Student: Here is the target, a dinitrogenase iron-molybdenum cofactor biosynthesis protein from Pseudomonadota: MLKVAFASNDRSTVNQHFGAAEGFAVYTLDGERARLVEIVEFPPAAREDNEGRLPARVASLAGCAAVYCLAAGASAVKQLLAVGVQPIRLDDEAAIDVLLQQLSRAICSGGTAWVDKAIRRQVGDSTRFDRMLDEGWDE

And here is the starting minibinder, 63 residues long: QYFEDEPGTYRLNLGEPPDPAETVASLRRFRRNGIDLRRQDRALRSVFSAREFRRIMRAAYAQ

In silico complex, binder last:
């Protein structure tokens, strides 16, 4: 099950740059079903600097495998990769439901590197312990 | 360590099943902090029935 975020001010379209995103819609996917699990909002406070905004946005995505956005600068990309979040930068605005369908197909079919890596990490975390206890694994 | 809630980051968590009362509480927090609740309309309508959505939004504005 993957957790993925979408930079959006209307919760239906990826229409925002990462560093200035007003919010995120967060979904979980298993290849058969996508489910909205969280909405993240940042207040429309008076302009603080963009550097102060990056840590909050990066921190808000803890546990996400990826974030879809229109743009992400080099600093944002570096910070996201450091915490295990793959930045997916789109050339144009895109409907979240279309992206969810594409991602669900990628989960089922394999062959997309970041998706396959994220799935391996999830499966390893969720099932490895139970299997080792059940089988008496020593190593 | 890599995740730390920053002042001004607000979350609405949708349980399974989604809880209307928790959603109202989150939306009131959003509203108190200057977040336009209309931004959530499409997402919440995809989760709640039309009647639940209307009741939720009415309650969120009623504070």
């Amino acid at each position: 099950m993957l957790k993925v975020a979408f930079a959006s001010n209307d919760r239906s379209t990826v229409n925002q740059h990462f560093g200035a995103a007003e919010g995120f819609a967060v979904y979980t996917l298993d290849g058969e079903r996508a489910r909205l699990v969280e909405i993240v909002e940042f207040p429309p406070a008076a302009r603080e600097d963009n550097e102060g905004r990056l840590p909050a946005r990066v921190a808000s995505l803890a546990g996400c495998a990826a974030v879809y956005c229109l743009a992400a600068g080099a600093s944002a990309v570096k910070q996201l990769l450091a915490v295990g979040v793959q930045p997916i930068r789109l050339d144009d605005e895109a409907a979240i439901d279309v992206l969810l369908q594409q991602l669900s197909r990628a989960i089922c079919s394999g062959g997309t590197a970041w998706v396959d890596k994220a799935i391996r990490r999830q499966v390893g975390d969720s099932t490895r312990f139970d299997r080792m206890l059940d089988e008496g694994w020593d190593e | 360590q890599y995740f730390e809630d920053e002042p001004g980051t607000y979350r609405l968590n949708l349980g399974e099943p989604p809880d209307p009362a928790e959603t109202v509480a989150s939306l009131r927090r959003f509203r108190r902090n200057g977040i336009d609740l209309r931004r959530q309309d499409r997402a919440l309508r995809s989760v709640f029935s039309a009647r639940e959505f209307r009741r939720i939004m009415r309650a969120a504005y009623a504070q």

Where do they meet?

Tutor: All the structures and outcomes we discuss are computed, not measured. The site centres on the target's strand from Arg35 to Glu41, with nearby loops and a helix bearing Ser60. The binder pairs a short strand with it, and its helices reach across towards target Arg11 and Ser12.

Student: The first candidate is p.Tyr2Trp, at a binder loop residue with no lasting target contact. Is binding tighter, looser or the same?

Tutor: Looser, by prediction, so the starting design remains the incumbent, our best so far. Tryptophan finds no steady partner either, while hydrogen bonds to target Ser60 and Ser12 disappear elsewhere. Nothing local explains that.

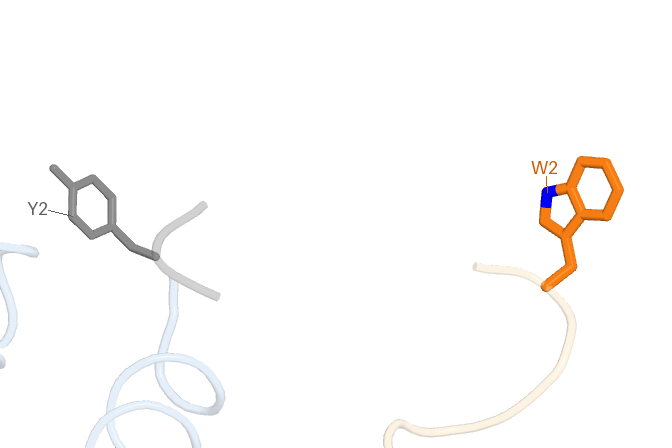
In close-ups the old side chain is gray, the new one orange and target residues blue, though none is near enough to draw for p.Tyr2Trp, shown with the old binder laid onto the new pose. The close-ups each come from a single predicted structure, whose polar contacts are dashed; the description keeps to bonds found in a majority of the models.

Student: Binder Ile35, in a loop, rests against target Glu41. How does p.Ile35Arg affect complex formation?

Tutor: It is predicted to be strongly disfavoured, and no reliable pose emerges. Arginine could in principle pair with the glutamate, but this spot may need compact, nonpolar packing.

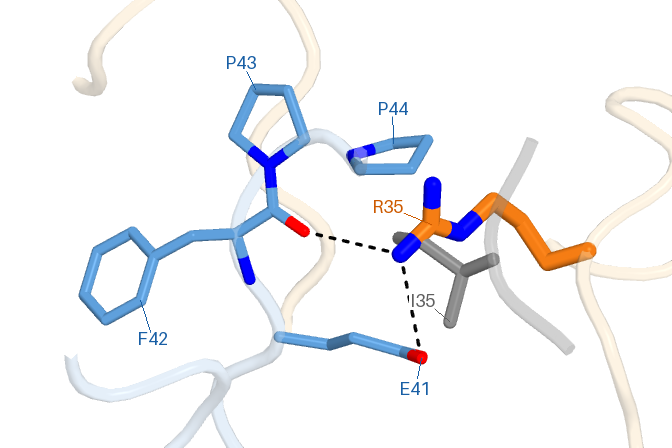
The p.Ile35Arg change beside target Glu41, Phe42, Pro43 and Pro44.

Student: Binder loop residue Gly34 just grazes target Pro44. Does p.Gly34Asn tighten or loosen binding?

Tutor: It loosens it, by the look of the model. Asparagine still only brushes Pro44. Binder Leu44 gains contact with target Ile39, but binder Arg39 loses its salt bridges to Glu22 and Glu41. Perhaps glycine's flexibility helps position the following helix.

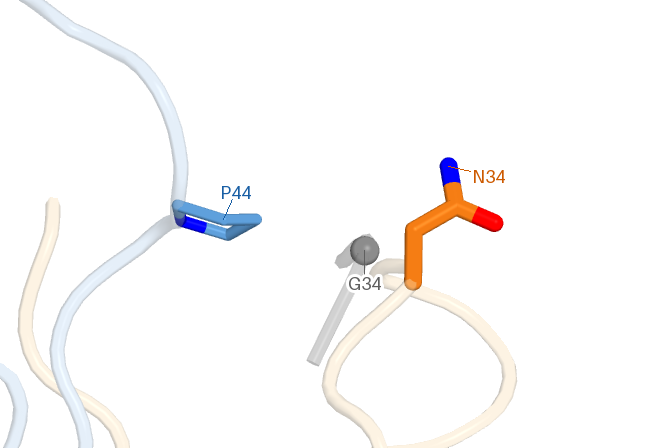
The p.Gly34Asn change near target Pro44.

Student: Thr9, just before the binder's strand, leans on target Phe42. What happens to binding with p.Thr9Ala?

Tutor: It is predicted to go up, making this the incumbent. Alanine keeps the Phe42 contact, and binder Gly15 gains a backbone hydrogen bond with target Val37, although the second helix loses contacts with target Ser12 and Leu36. A smaller side chain may let the strands settle together.

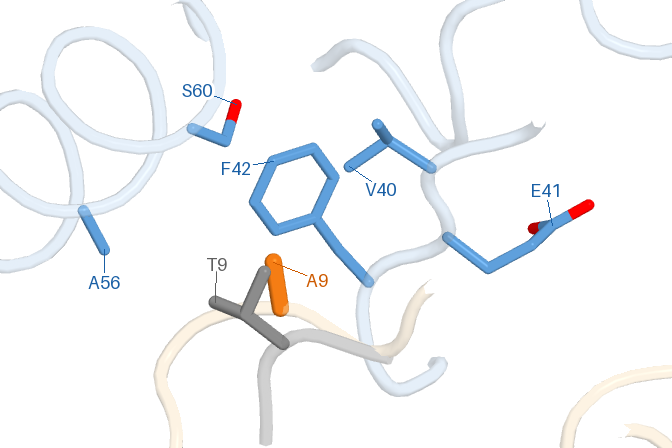
The p.Thr9Ala change with target Phe42, Ala56 and Ser60 nearby.

Student: In this incumbent, binder loop residue Glu16 has no steady partner. What is the impact of p.Glu16Asp on binding strength?

Tutor: Predicted strength is about the same, so the incumbent stays. Aspartate forms a salt bridge with target Arg35 and touches Val37, but binder Gly15 loses its backbone bond. The gains and losses may cancel.

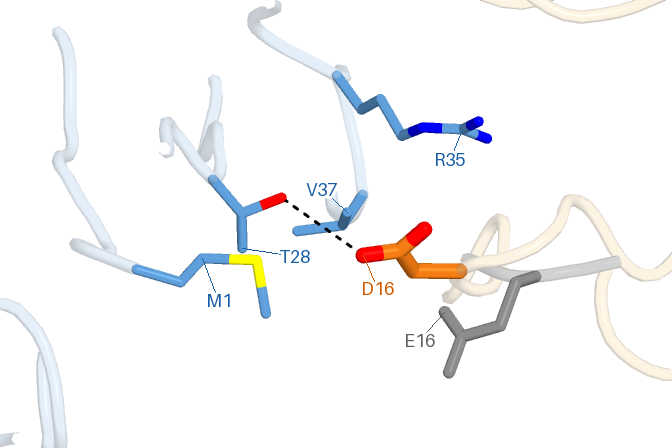
The p.Glu16Asp change with target Met1, Thr28, Arg35 and Val37.

Student: Binder strand residue Leu12 meets target Ile39 through both a backbone hydrogen bond and side-chain packing. Your verdict on p.Leu12His?

Tutor: Far looser, as predicted, with no dependable pose to inspect. A rigid, polar ring is probably a poor partner for the hydrocarbon side chain of Ile39.

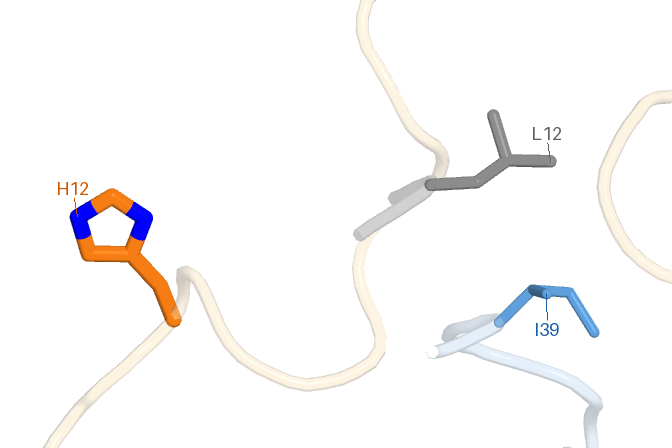
The p.Leu12His variant laid onto the earlier pose, beside target Ile39.

Student: At that same leucine against target Ile39, what does p.Leu12Met do to complex formation?

Tutor: It is predicted to be favoured, and Met12 joins Ala9 in the incumbent. Both Ile39 interactions survive, while binder Phe30 now reaches Ile39 and binder Val47 meets target Leu36. Methionine stays nonpolar, and its flexibility may let its neighbours close in.

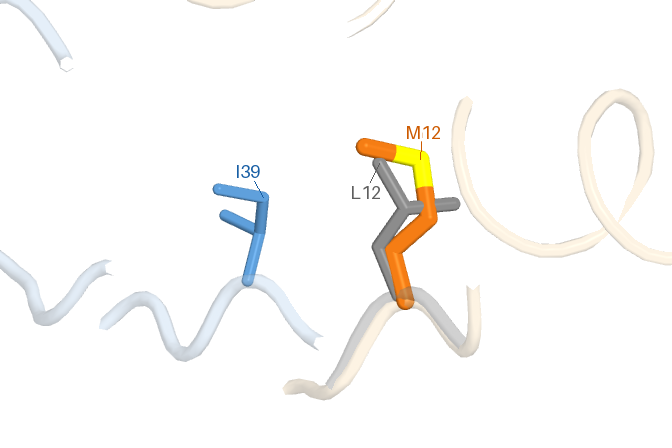
The p.Leu12Met change beside target Ile39.

Student: Tyr10, in the binder's strand, pairs its backbone with target Glu41 and lies against Pro43. Is binding tightened or loosened by p.Tyr10Val?

Tutor: Greatly loosened, in the prediction. The backbone bond holds, but the Pro43 contact goes and the pose shifts. Valine suits strands, yet seems too short to replace an aromatic ring against proline.

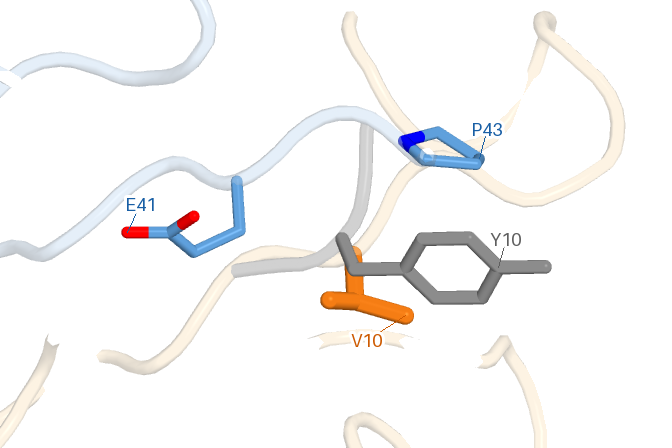
The p.Tyr10Val change with target Glu41 and Pro43.

Student: Arg42, on the binder's second helix, touches and hydrogen-bonds to target Ser12. What becomes of binding with p.Arg42Trp?

Tutor: It is expected to drop sharply. Tryptophan lies against target Arg11 and Ser12 without the hydrogen bond. The binder shifts, and its Gly15 and Phe30 lose contacts with the target strand, suggesting that the bulky ring is hard to accommodate.

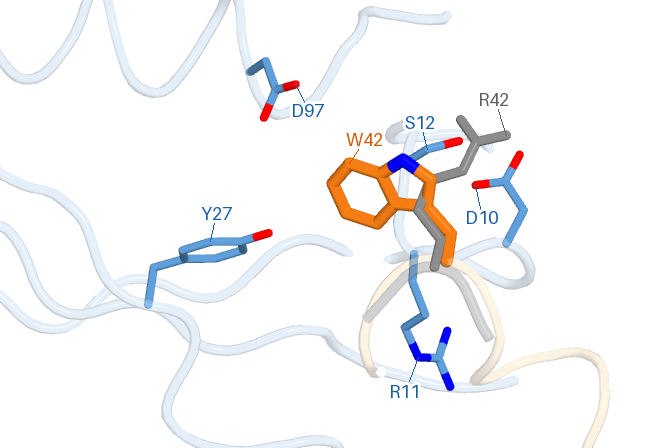
The p.Arg42Trp change near target Asp10, Arg11 and Ser12.

Student: The binder's own Arg11, in its strand, packs against target Glu38 and Ser60, forming a salt bridge to the first and a hydrogen bond to the second's backbone. How does p.Arg11Gln affect binding strength?

Tutor: Computed strength decreases greatly. The binder adopts a different pose, with glutamine against target Arg35. Arginine's charge and reach probably help hold the strands in register.

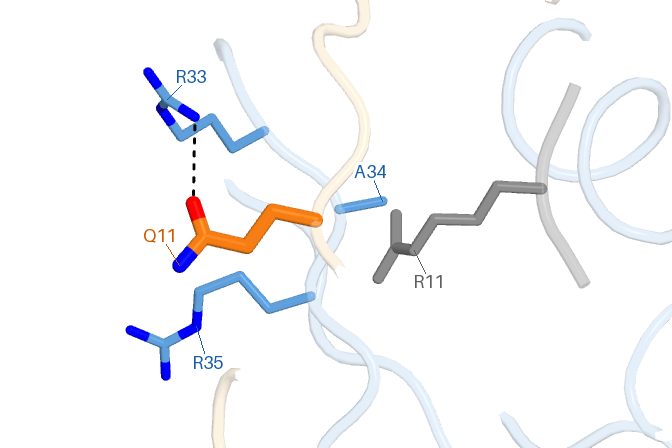
The p.Arg11Gln change near target Arg33, Ala34 and Arg35, with the old binder laid onto the new pose.

Student: Back to binder Ile35, resting on target Glu41. Is p.Ile35Val tighter, looser or the same?

Tutor: Looser, the prediction says. Valine still touches Glu41, and binder Arg11 even gains contact with target Val40, so the contacts offer no clear explanation. Isoleucine's extra carbon may fill the space better.

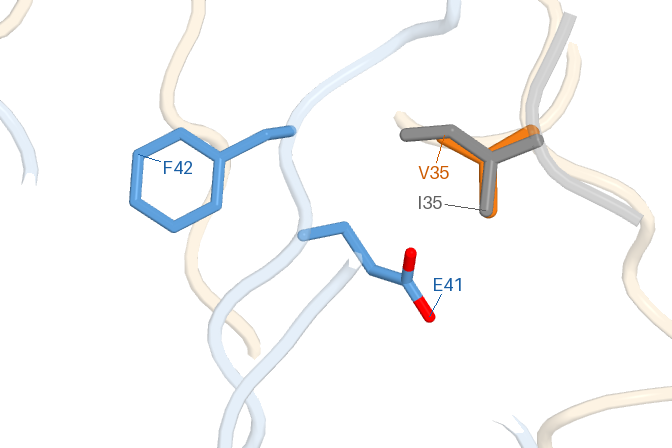
The p.Ile35Val change beside target Glu41 and Phe42.

Student: Gln40, on the binder's second helix, hydrogen-bonds to target Arg11 and Glu41. How does complex formation fare with p.Gln40Met?

Tutor: It is predicted to be heavily disfavoured. Methionine packs against target Ile39 and Glu41 but replaces neither bond, and contacts along the target strand rearrange. This position appears to need a polar group among those charged neighbours.

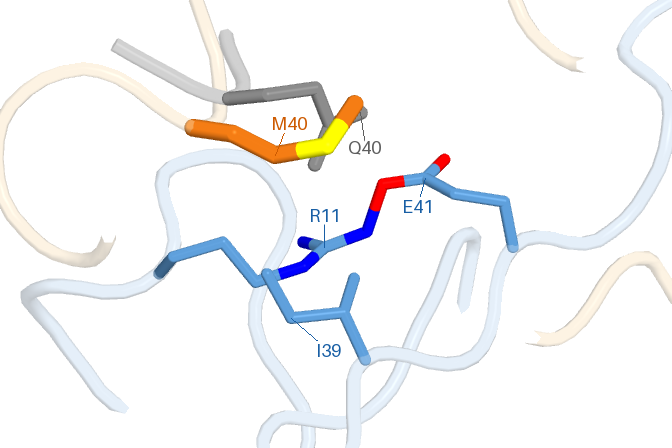
The p.Gln40Met change with target Arg11, Ile39 and Glu41.

Student: Binder Tyr10 still pairs with target Glu41 and covers Pro43. Does p.Tyr10Thr tighten or loosen binding?

Tutor: It loosens it greatly, going by the model. Like valine, threonine keeps the backbone bond and loses Pro43, and binder Gly15 also lets go of target Val37. Both results suggest that backbone pairing needs the ring's support.

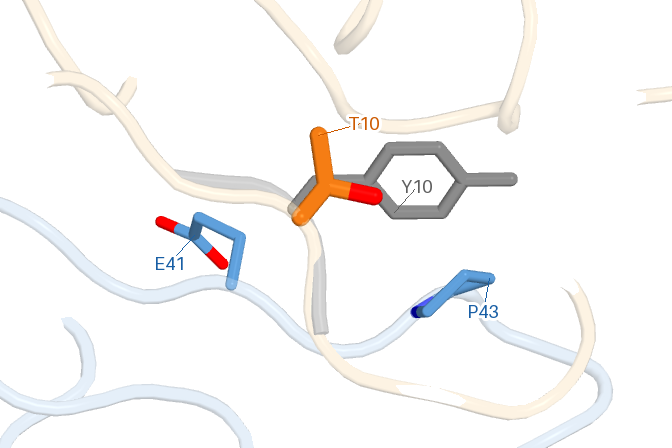
The p.Tyr10Thr change with target Glu41 and Pro43.

Student: What happens to binding with p.Arg11Ala, at the binder arginine that engages target Glu38 and Ser60?

Tutor: It is predicted to fall steeply. Alanine merely skims target Glu38, Ile39 and Val40, and the pose moves. A methyl group supplies neither the salt bridge nor the hydrogen bond, which likely accounts for the loss.

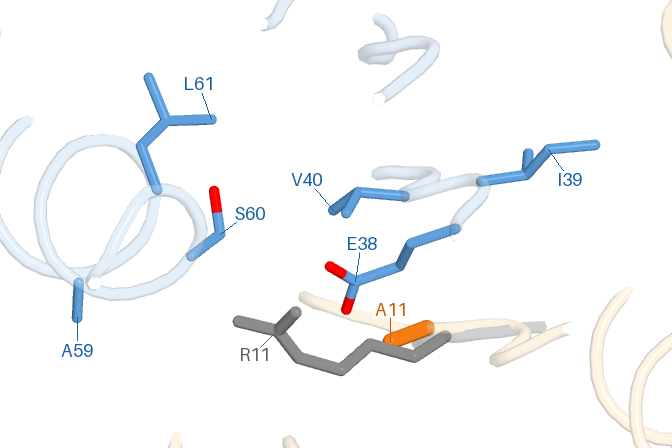
The p.Arg11Ala change near target Glu38, Ile39, Val40 and Ser60.

Student: Binder Pro18 sits in a loop without any persistent target contact. What is the impact of p.Pro18Val?

Tutor: Predicted binding strength increases, and Val18 enters the incumbent. Valine has no steady target contact either, and binder Gln40 loses its bond to target Arg11, so the contacts don't explain the gain. Removing proline's backbone constraint might relax the loop.

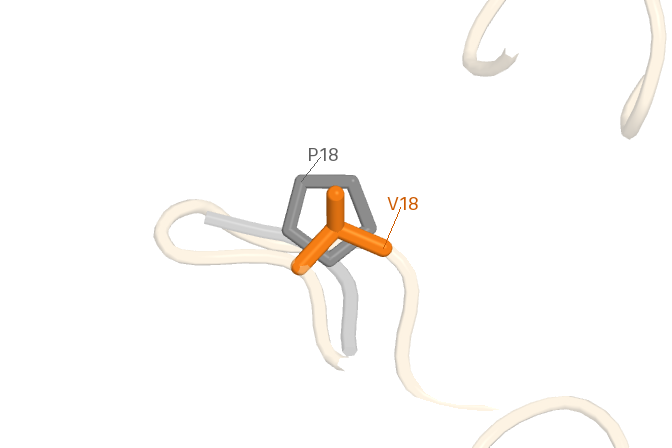
The p.Pro18Val change, with no target residue close enough to draw.

Student: Arg39, on the binder's second helix, forms salt bridges with target Glu22 and Glu41 but sits near the positive target Arg11. What is the verdict on p.Arg39Leu?

Tutor: Looser, as modelled. Leucine makes no lasting target contact. Losing the salt bridges apparently costs more than relieving the repulsion saves.

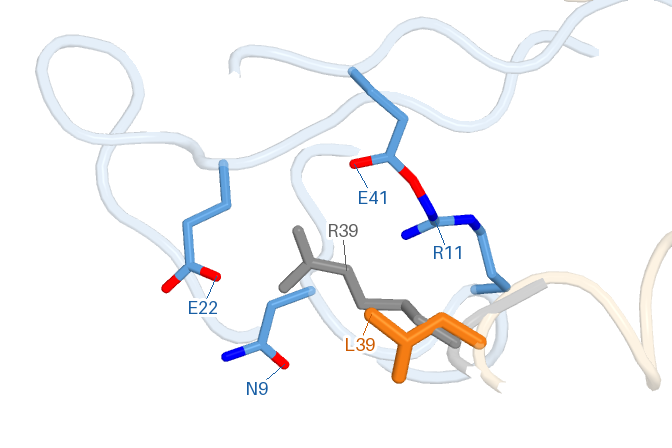
The p.Arg39Leu change with target Asn9, Arg11, Glu22 and Glu41.

Student: And p.Arg11Leu, again replacing the binder's link to target Glu38 and Ser60? What is the outlook for complex formation?

Tutor: It is predicted to be strongly disfavoured, with no trustworthy pose. Alongside glutamine and alanine, this suggests that neither neutral polarity, small size nor nonpolar bulk can stand in for a long, positive side chain.

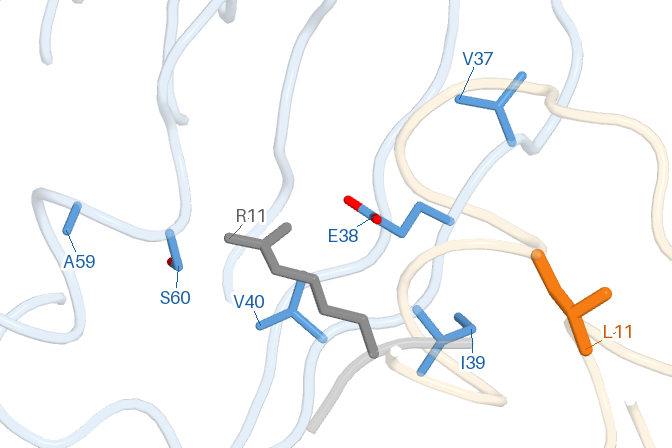
The p.Arg11Leu variant laid onto the earlier pose, near target Glu38, Val40 and Ser60.

Student: Ala43, on the binder's second helix, nestles against target Arg11 and Ile39. Is binding tightened or loosened with p.Ala43Val?

Tutor: Loosened, judging by the prediction. Valine keeps both contacts and adds target Leu36, but binder Glu16 loses the salt bridge it makes with target Arg35 in this incumbent. The extra bulk may nudge the binder out of place.

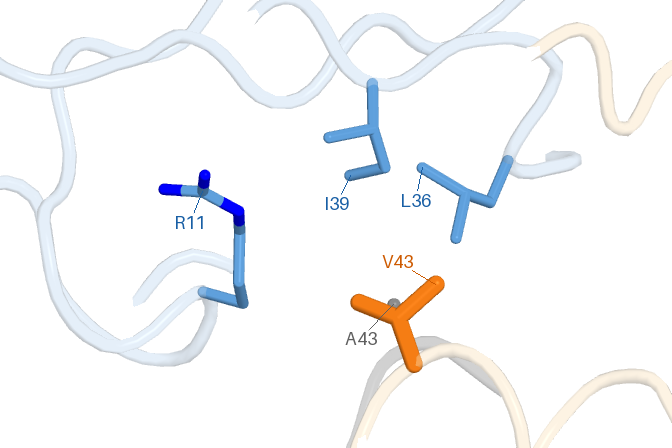
The p.Ala43Val change with target Arg11, Leu36 and Ile39.

Student: Which design comes out best overall?

Tutor: The one carrying p.Thr9Ala, p.Leu12Met and p.Pro18Val, which is predicted to bind far better than the start and has a confidently modelled interface: QYFEDEPGAYRMNLGEPVDPAETVASLRRFRRNGIDLRRQDRALRSVFSAREFRRIMRAAYAQ

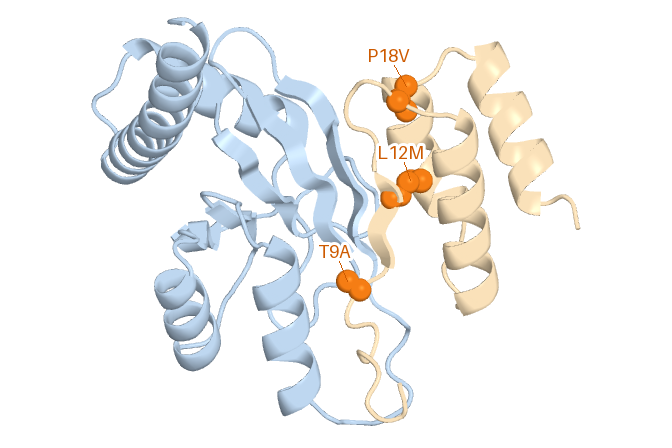
The whole final complex, with the target pale blue, the binder pale orange and side chains that differ from the start as orange spheres.

Student: So what does this target want from a binder?

Tutor: The predictions favour backbone pairing along its strand: binder Tyr10 with target Glu41, Met12 with target Ile39, and Leu14 and Gly15 with target Val37. Along that stretch of the binder, they prefer small alanine at 9 against Phe42, an aromatic ring at 10 over Pro43, arginine at 11 for Glu38 and Ser60, and flexible, nonpolar methionine at 12.

Elsewhere on the binder, they favour Ile35 and polar Gln40 against target Glu41, positive Arg39 between the target's glutamates, Arg42 beside target Ser12, and a small residue at 43. The loops do better with Gly34 and Val18, for less certain reasons.

They argue most strongly against replacing binder Arg11, shortening Tyr10, removing Gln40's amide, or introducing histidine at 12, arginine at 35 or tryptophan at 42. Extra contacts alone are no promise of better predicted binding, especially when they displace existing ones.